# Shaping a nanobody around a target tryptophan

A tryptophan, with its broad indole ring, sits in a loop at the center of this binding site. The target is a C-type lectin domain-containing protein from Scleropages formosus, and the binder is a 124-residue nanobody. All structures and binding effects here come from computation, not measurement.

Target sequence: MTLMLFLFDSWNPCFKFLHLYLPADLCGPCPWGWQRLNSKCYYISKHGKLHWDDSKQYCSKHRAHLVIINSEEEKNFINKHIASDYWIGLYREAWMRAWTWVDNTPLGENRFWQKGQPGNLYYYSKECVISNAAGWKKESCYSHNFWVCETEALIF

Starting nanobody: QVQLVESGGGLVQTGDSLRLSCAASGRTFGLRTMGWFRQAPGKERELVAAISLSQGNTYYADFAKGRFTISRDNAKNMLYLRMSSLKPEDTAVYYCAAAEDSYTSDGYKDIAYWGQGTQVTVSS

This is the structural model for those sequences.
């Protein structure tokens, strides 16, 4: 009992010691309400919509980041949990041509653009990216959308 | 709340080099990107080169690739454009510019700040 109180935190109440004393199915590798795929945990927003920058900040406050989609498996998994458009961690700064992930890496070979996307870029403004069942679509960063956060799973 | 002041323009000959400078002052902490634009008489303003202030990566318009270099001195809040192998078609007013997100009563908006411009004239 005392050990649980000292090891409990706001992110994951099943700290390492506590996991050893509780059944594994009660202490998952992800925070409560987050979905797991392989070594990652995903927060899929269900209440309210945010601008891209506010969505990014939300994820950061939860020790996560806006989702970086590296595979079709990851994209399909997230789409099973949300039917609406959602922000991902891909953006392009004003005046720049390159798309960049929120971890400061460039967009790689795993690209899931909707047909015809990203199309003609409006280079004078920052542009952000939503995802849905059809794939990725560029969007004004100031639009309001649901969002998905990603973090590493606690794997024991 | 950001002021940009260009310098270094002038009259040069075809093939010459020239370095433009831009001093940034005011509330520069929130700036995301800086760049150089140019406008020739009777033409629309066009992007020449840009640099990300967080990552340092650059972009060059096709006409500038291999001839122009954008760079930044963070300590001095200076932006530079080194132009080499200048051609008469490079004749224009060159503007320093900076971009930020600014939260307003309508939410976040793209905000661009512009300098007054500096004339570059390249003679035959």
């Amino acid at each position: 009992m005392t050990l649980m109180l000292f090891l409990f935190d706001s992110w994951n109440p099943c700290f390492k010691f506590l996991h050893l004393y509780l059944p594994a199915d009660l202490c998952g590798p992800c925070p409560w309400g987050w979905q797991r795929l392989n070594s990652k945990c995903y927060y899929i927003s269900k209440h309210g919509k945010l601008h891209w920058d506010d969505s990014k900040q939300y994820c950061s406050k939860h020790r996560a980041h806006l989702v970086i989609i590296n595979s079709e498996e990851e994209k399909n998994f997230i789409n099973k949990h949300i039917a609406s458009d959602y922000w991902i961690g891909l953006y392009r700064e004003a005046w720049m041509r390159a798309w960049t992930w929120v971890d400061n890496t460039p967009l790689g070979e795993n690209r899931f653009w909707q047909k015809g996307q990203p199309g003609n870029l409006y280079y004078y403004s920052k542009e952000c990216v939503i995802s849905n069942a059809a794939g990725w679509k560029k969007e004004s960063c100031y639009s309001h959308n649901f969002w998905v956060c990603e973090t590493e799973a606690l794997i024991f | 709340q950001v002021q940009l002041v260009e310098s270094g323009g002038g009259l040069v000959q075809t093939g010459d080099s020239l370095r433009l400078s831009c001093a940034a002052s005011g509330r520069t902490f929130g700036l995301r990107t800086m760049g150089w634009f140019r406008q020739a008489p009777g033409k629309e303003r066009e992007l020449v080169a840009a640099i990300s202030l967080s990552q340092g990566n650059t972009y060059y318009a096709d006409f500038a690739k291999g001839r122009f270099t954008i760079s930044r001195d963070n300590a001095k809040n200076m932006l530079y454009l080194r132009m080499s192998s200048l051609k008469p078609e490079d004749t224009a007013v060159y503007y320093c510019a900076a971009a930020e997100d600014s939260y307003t009563s309508d939410g976040y908006k793209d905000i661009a700040y512009w300098g007054q411009g500096t004339q570059v004239t390249v003679s035959s």

Numbering runs sequentially along each chain, not by an antibody scheme. At the start, binder residues Thr33, Phe37, Leu47, Ala50, Ala97 and Ala99 surround target Trp95. The binder's CDR2 loop reaches target Met96, Arg97 and Asn104, while its CDR3 meets Ser125, Lys126 and Tyr142. Each design mutates the baseline, the best design so far.

## 1. Thr33 to Val, Gln55 to Asn, Asn57 to Arg

Combining Thr33 to Val in CDR1 with Gln55 to Asn and Asn57 to Arg in CDR2 is worth a look, because it improves predicted binding. Val33 replaces a hydroxyl with a methyl, stays against target Trp95 and adds contact with Glu93. The shorter Asn55 gives up hydrogen bonds to target Tyr91 and Asn104 but still rests on Asn104. Arg57 reaches that residue's backbone with a hydrogen bond, where Asn57 only grazed target Met96. The credit cannot be divided, and all three mutations enter the baseline.

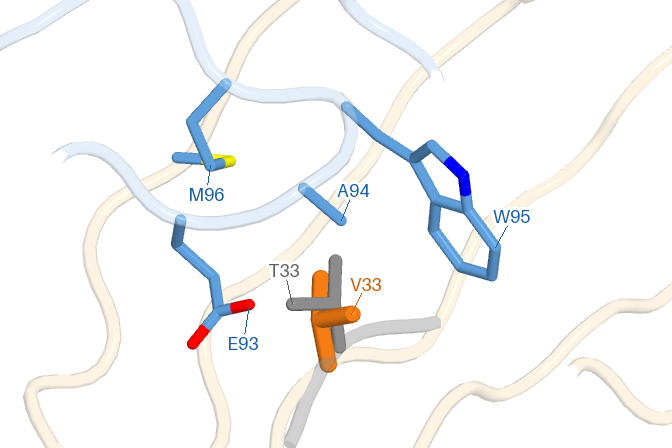
Binder Thr33 to Val near target Glu93 and Trp95, with the old side chain gray, the new one orange and target residues blue. Throughout, dashed lines are the polar contacts of just the one model drawn; some don't hold up in repeat predictions, and the text doesn't count them.

## 2. Arg32 to Tyr, Arg57 to Leu, Asp110 to Glu

With Arg32 to Tyr, Arg57 to Leu and Asp110 to Glu, the modelled binder performs far worse than the baseline. In CDR1, Tyr32 touches target Glu93 and Ala94 but cannot keep arginine's salt bridge to Glu93. Leu57 loses the hydrogen bond to the target's Asn104 backbone. In CDR3, Glu110 only brushes target Tyr142, which Asp110 packed against. The lost polar links may explain the drop, but no mutation is isolated.

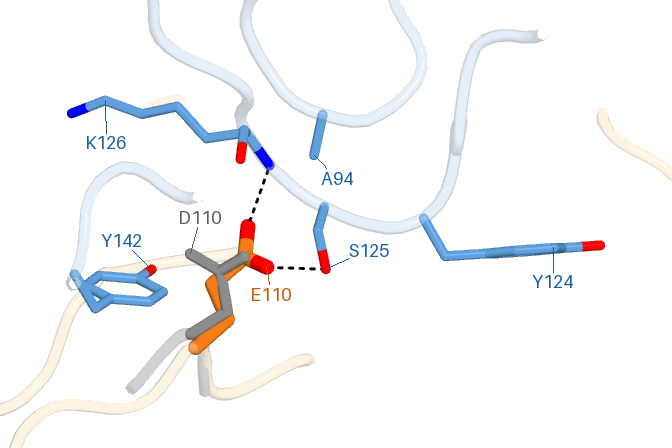
Binder Asp110 to Glu beside target Ser125, Lys126 and Tyr142.

## 3. Ala50 to Ile, Tyr59 to Asn, Ala98 to Val

As for Ala50 to Ile and Tyr59 to Asn in CDR2, with Ala98 to Val in CDR3, predicted binding ends up far worse. No reliable pose emerges, so only the old contacts guide us. Ala50 lies against target Trp95 and Ala98 at its margin, where branched side chains could crowd the ring. Tyr59 covers target Met96 and Arg97 and hydrogen-bonds to Arg97, a span the small asparagine probably cannot match.

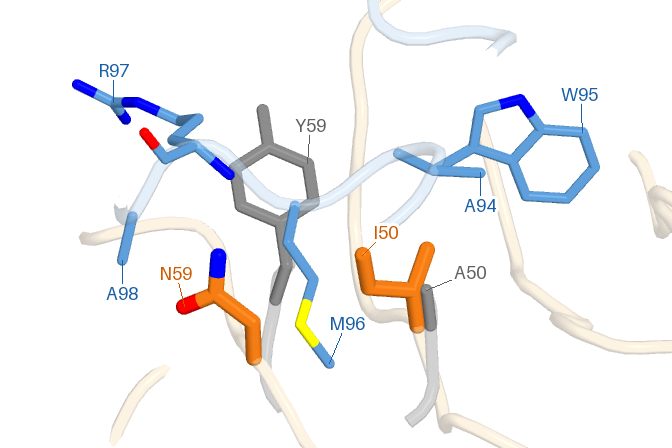
Binder Tyr59 to Asn and Ala50 to Ile near target Trp95, Met96 and Arg97.

## 4. Arg32 to Phe, Asn55 to Ser, Tyr59 to Arg

Relative to the baseline, Arg32 to Phe, Asn55 to Ser and Tyr59 to Arg together seem to strongly disfavor the modelled complex. The binder's placement is uncertain. Phe32 has no charge to offer target Glu93, Ser55 shortens the side chain that touched target Asn104, and Arg59 would put a positive charge beside target Arg97. Any of these could contribute.

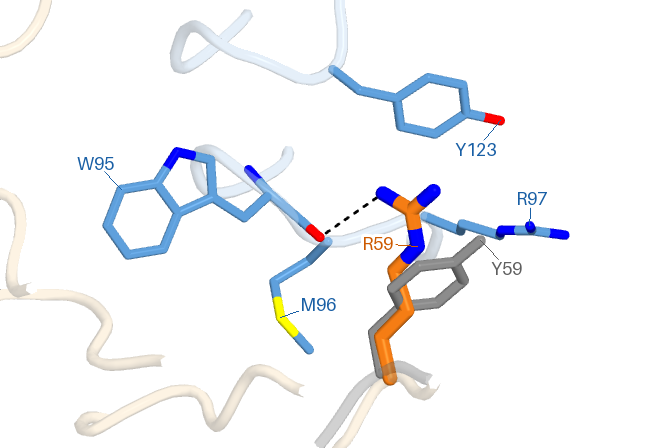
Binder Tyr59 to Arg beside target Trp95, Met96 and Arg97.

## 5. Ala112 to His

For Ala112 to His, the computed outcome against the baseline is positive for binding. This CDR3 alanine has no consistent contact with the target, whereas histidine reaches target Trp95. Binder Tyr108 also gains contact with target Asp53. The imidazole probably covers indole surface that a methyl group leaves open. His112 joins the baseline.

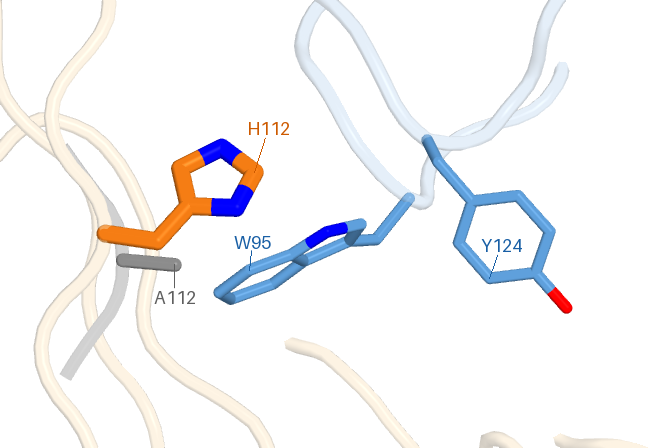
Binder Ala112 to His beside target Trp95 and Tyr124.

## 6. Ser54 to Gly, Asn55 to Asp, Ala97 to Glu

The set Ser54 to Gly, Asn55 to Asp and Ala97 to Glu is worth a look, because it greatly impairs predicted binding. The model finds no dependable arrangement. In the baseline, Ser54 skims target Tyr91 and Asn104, Asn55 rests on Asn104, and Ala97 of CDR3 sits against target Trp95. Burying a glutamate beside the indole is a plausible cost, though a looser or more acidic CDR2 may also matter.

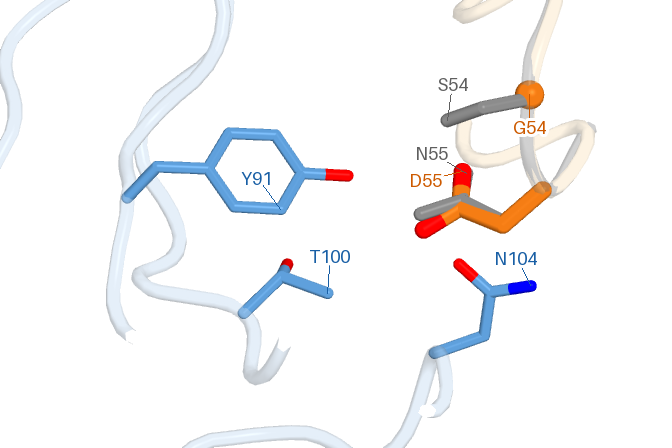
Binder Asn55 to Asp and Ser54 to Gly, laid onto the earlier pose, near target Tyr91, Thr100 and Asn104.

## 7. Val33 to Leu

Against the target, the Val33 to Leu form is predicted to perform far worse than the baseline. Leucine keeps valine's contacts with target Glu93 and Trp95 and adds Ala94. Binder Asp110 and His112 even gain hydrogen bonds to the target backbone. However, binder Asn55 and Arg57 both let go of target Asn104, and binder Arg32 no longer packs against target Glu93. The extra bulk seems to shift the binder, gaining on one side at the other's expense.

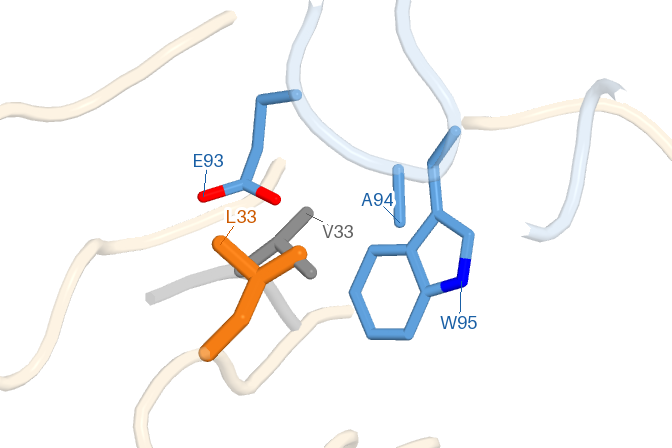
Binder Val33 to Leu beside target Glu93, Ala94 and Trp95.

## 8. Asp101 to Arg

As for Asp101 to Arg in CDR3, the binder ends up binding worse in the prediction. Aspartate lies near the like-charged target Asp53, but forms a salt bridge with Lys126 and a hydrogen bond with Tyr142. Arginine reverses the arrangement, pairing with Asp53 while bringing positive charge near Lys126. It still touches Tyr142 but loses the hydrogen bond. Relieving one repulsion apparently does not pay for these losses.

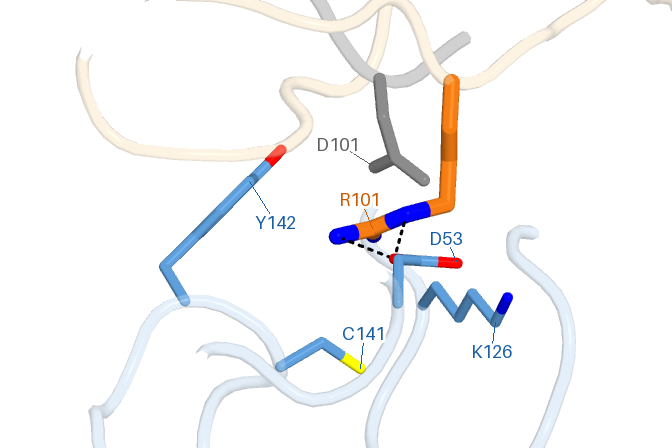
Binder Asp101 to Arg among target Asp53, Lys126, Cys141 and Tyr142.

## 9. Ser52 to Tyr

Relative to the baseline, Ser52 to Tyr in CDR2 seems to strongly disfavor complex formation in the model. Serine only grazes target Met96, while tyrosine leans on target Glu93 and hydrogen-bonds to the Ala94 backbone. Meanwhile binder Arg32 loses its salt bridge to Glu93, and binder Val33 loses touch with the same residue. The ring probably displaces more useful partners.

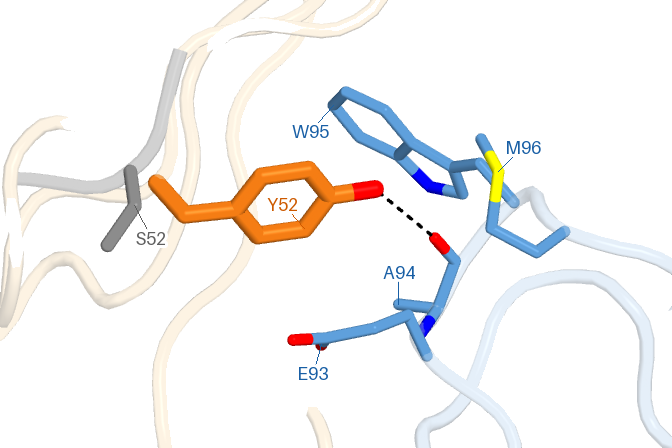
Binder Ser52 to Tyr near target Glu93, Ala94 and Met96, with the old binder laid onto the new pose.

## 10. Gly35 to Tyr, Tyr59 to Phe, Asp110 to Asn

For Gly35 to Tyr, Tyr59 to Phe and Asp110 to Asn, the computed outcome is strongly negative for binding, with no trustworthy pose. Gly35 of CDR1 lies at the edge of target Trp95, where a tyrosine may not fit. Phe59 lacks the hydroxyl available to bond with target Arg97, and Asn110 removes a charge near target Tyr142. Their separate effects are unknown.

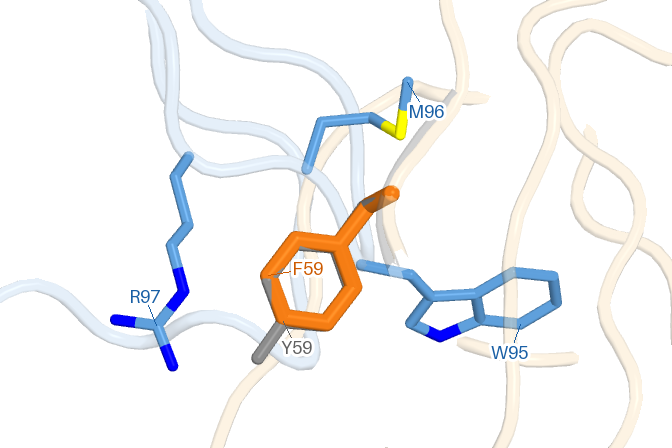
Binder Tyr59 to Phe, laid onto the earlier pose, beside target Trp95, Met96 and Arg97.

## 11. Gly35 to Lys, Ala50 to Thr, Asn55 to Gly

The trio Gly35 to Lys, Ala50 to Thr and Asn55 to Gly is worth a look, because it sharply impairs expected binding. The binder cannot be placed with confidence. Lys35 and Thr50 add bulk and polarity around target Trp95, and Gly55 removes the side chain resting on target Asn104. Crowding of the tryptophan would fit designs 3 and 10 as well, but remains an inference.

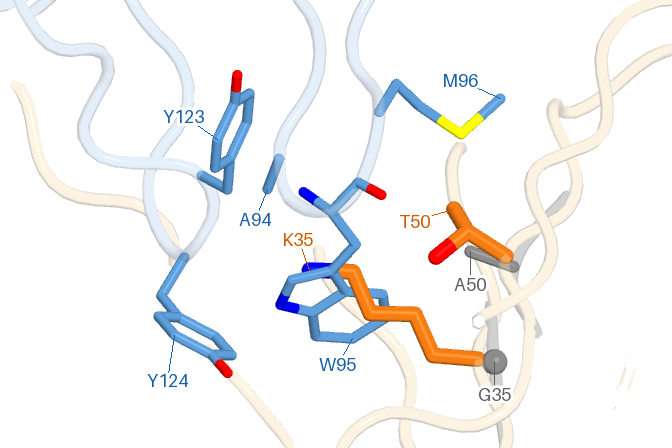
Binder Ala50 to Thr and Gly35 to Lys, laid onto the earlier pose, near target Trp95, Met96 and Tyr124.

## 12. Asp110 to Glu

Against the target, the Asp110 to Glu form performs better than the baseline in the prediction. Glutamate keeps the contact with target Tyr142, and its extra methylene seems to bring hydrogen bonds to Ser125 and the Lys126 backbone within reach, despite the nearby negative charge of target Glu93. Binder framework residue Trp114 also meets target Tyr124. Glu110 enters the baseline.

Design 2 contained this same mutation, but with two arginines removed and without His112. A combination can hide a useful change.

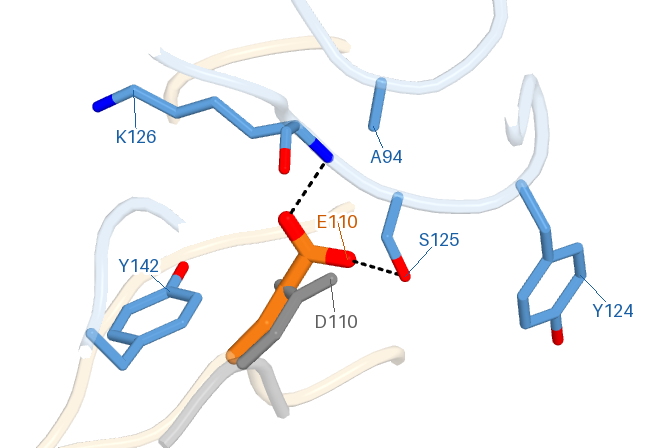
Binder Asp110 to Glu near target Tyr124, Ser125, Lys126 and Tyr142.

## 13. Thr58 to Ser

As for Thr58 to Ser in CDR2, predicted binding ends up about the same. Either side chain only brushes target Met96, so the methyl group probably contributes little. The contact between binder Trp114 and target Tyr124 disappears without evident cost. The baseline keeps Thr58.

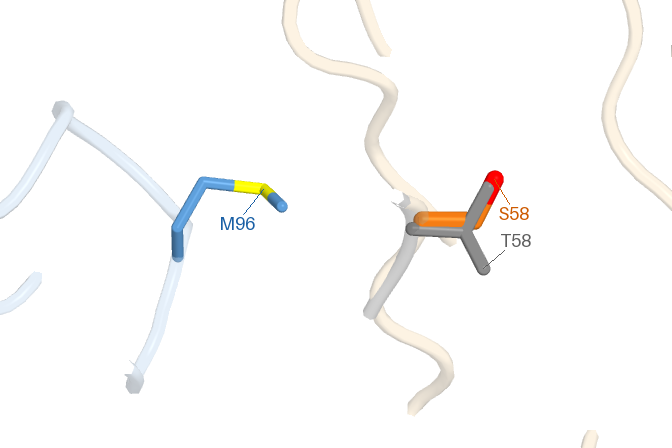
Binder Thr58 to Ser near target Met96.

## 14. Asp101 to Gly, Tyr108 to Val, Glu110 to Gln

Relative to the baseline, Asp101 to Gly, Tyr108 to Val and Glu110 to Gln seem to strongly disfavor the computed complex. Gly101 loses the hydrogen bond to target Tyr142. Val108 still touches target His51 and Tyr142 but no longer reaches Asp53, tyrosine's hydrogen-bond partner. Gln110 keeps the bond to the target's Lys126 backbone but loses Ser125. Thinning this CDR3 network probably explains the result, though no single mutation can be blamed.

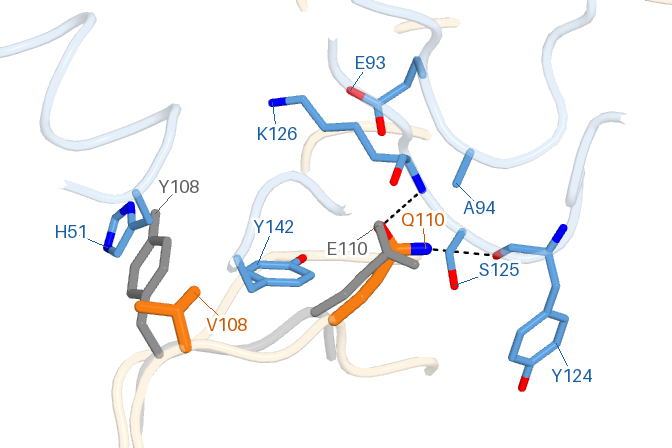
Binder Glu110 to Gln and Tyr108 to Val near target His51, Ser125, Lys126 and Tyr142.

## 15. Asn55 to Thr

For Asn55 to Thr, the computed outcome is flat for binding. Threonine rests on target Asn104 as asparagine does, suggesting that this contact does not need an amide. The baseline keeps Asn55.

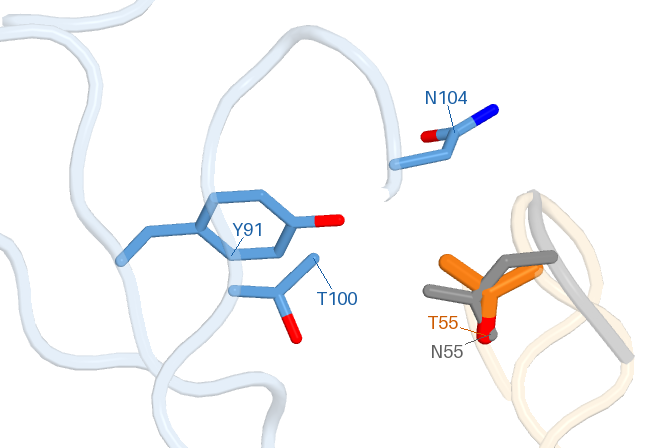
Binder Asn55 to Thr near target Tyr91, Thr100 and Asn104.

## What this target wants

Design 12 is the best overall and is predicted to bind far better than the start. It carries Thr33 to Val, Gln55 to Asn, Asn57 to Arg, Asp110 to Glu and Ala112 to His.

Final nanobody: QVQLVESGGGLVQTGDSLRLSCAASGRTFGLRVMGWFRQAPGKERELVAAISLSNGRTYYADFAKGRFTISRDNAKNMLYLRMSSLKPEDTAVYYCAAAEDSYTSDGYKEIHYWGQGTQVTVSS

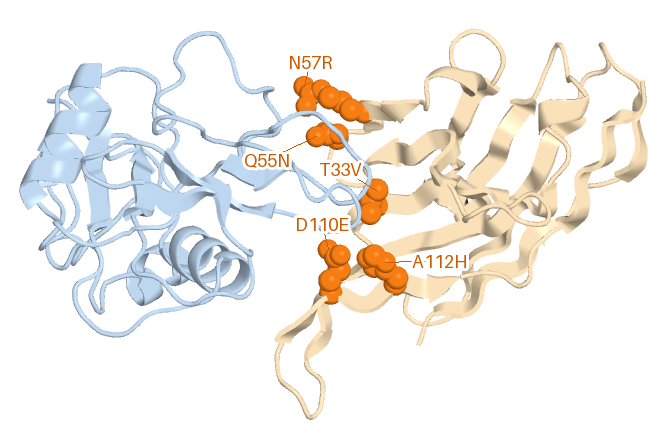
The final complex, with the target pale blue, the binder pale orange and side chains that differ from the start as orange spheres.

The predictions favor a close-fitting pocket for target Trp95, built from binder Val33, Phe37, Leu47, alanines 50, 97 and 99, and a histidine at 112. Around it they favor polar side chains with suitable reach. Binder Arg32 pairs with target Glu93, Arg57 bonds to the Asn104 backbone, and Tyr59 covers Met96 and Arg97. In the binder's CDR3, Asp101 bonds to target Tyr142, Tyr108 to Asp53, and Glu110 to Ser125 and the Lys126 backbone. Binder position 55 accepts asparagine or threonine, and 58 threonine or serine.

The predictions argue against leucine at binder position 33, tyrosine at 52 and arginine at 101. Less certainly, since the evidence comes from combined mutations, they argue against replacing Arg32 or Tyr59, and against adding bulk or charge at binder positions 35, 50 and 97, next to the target's tryptophan.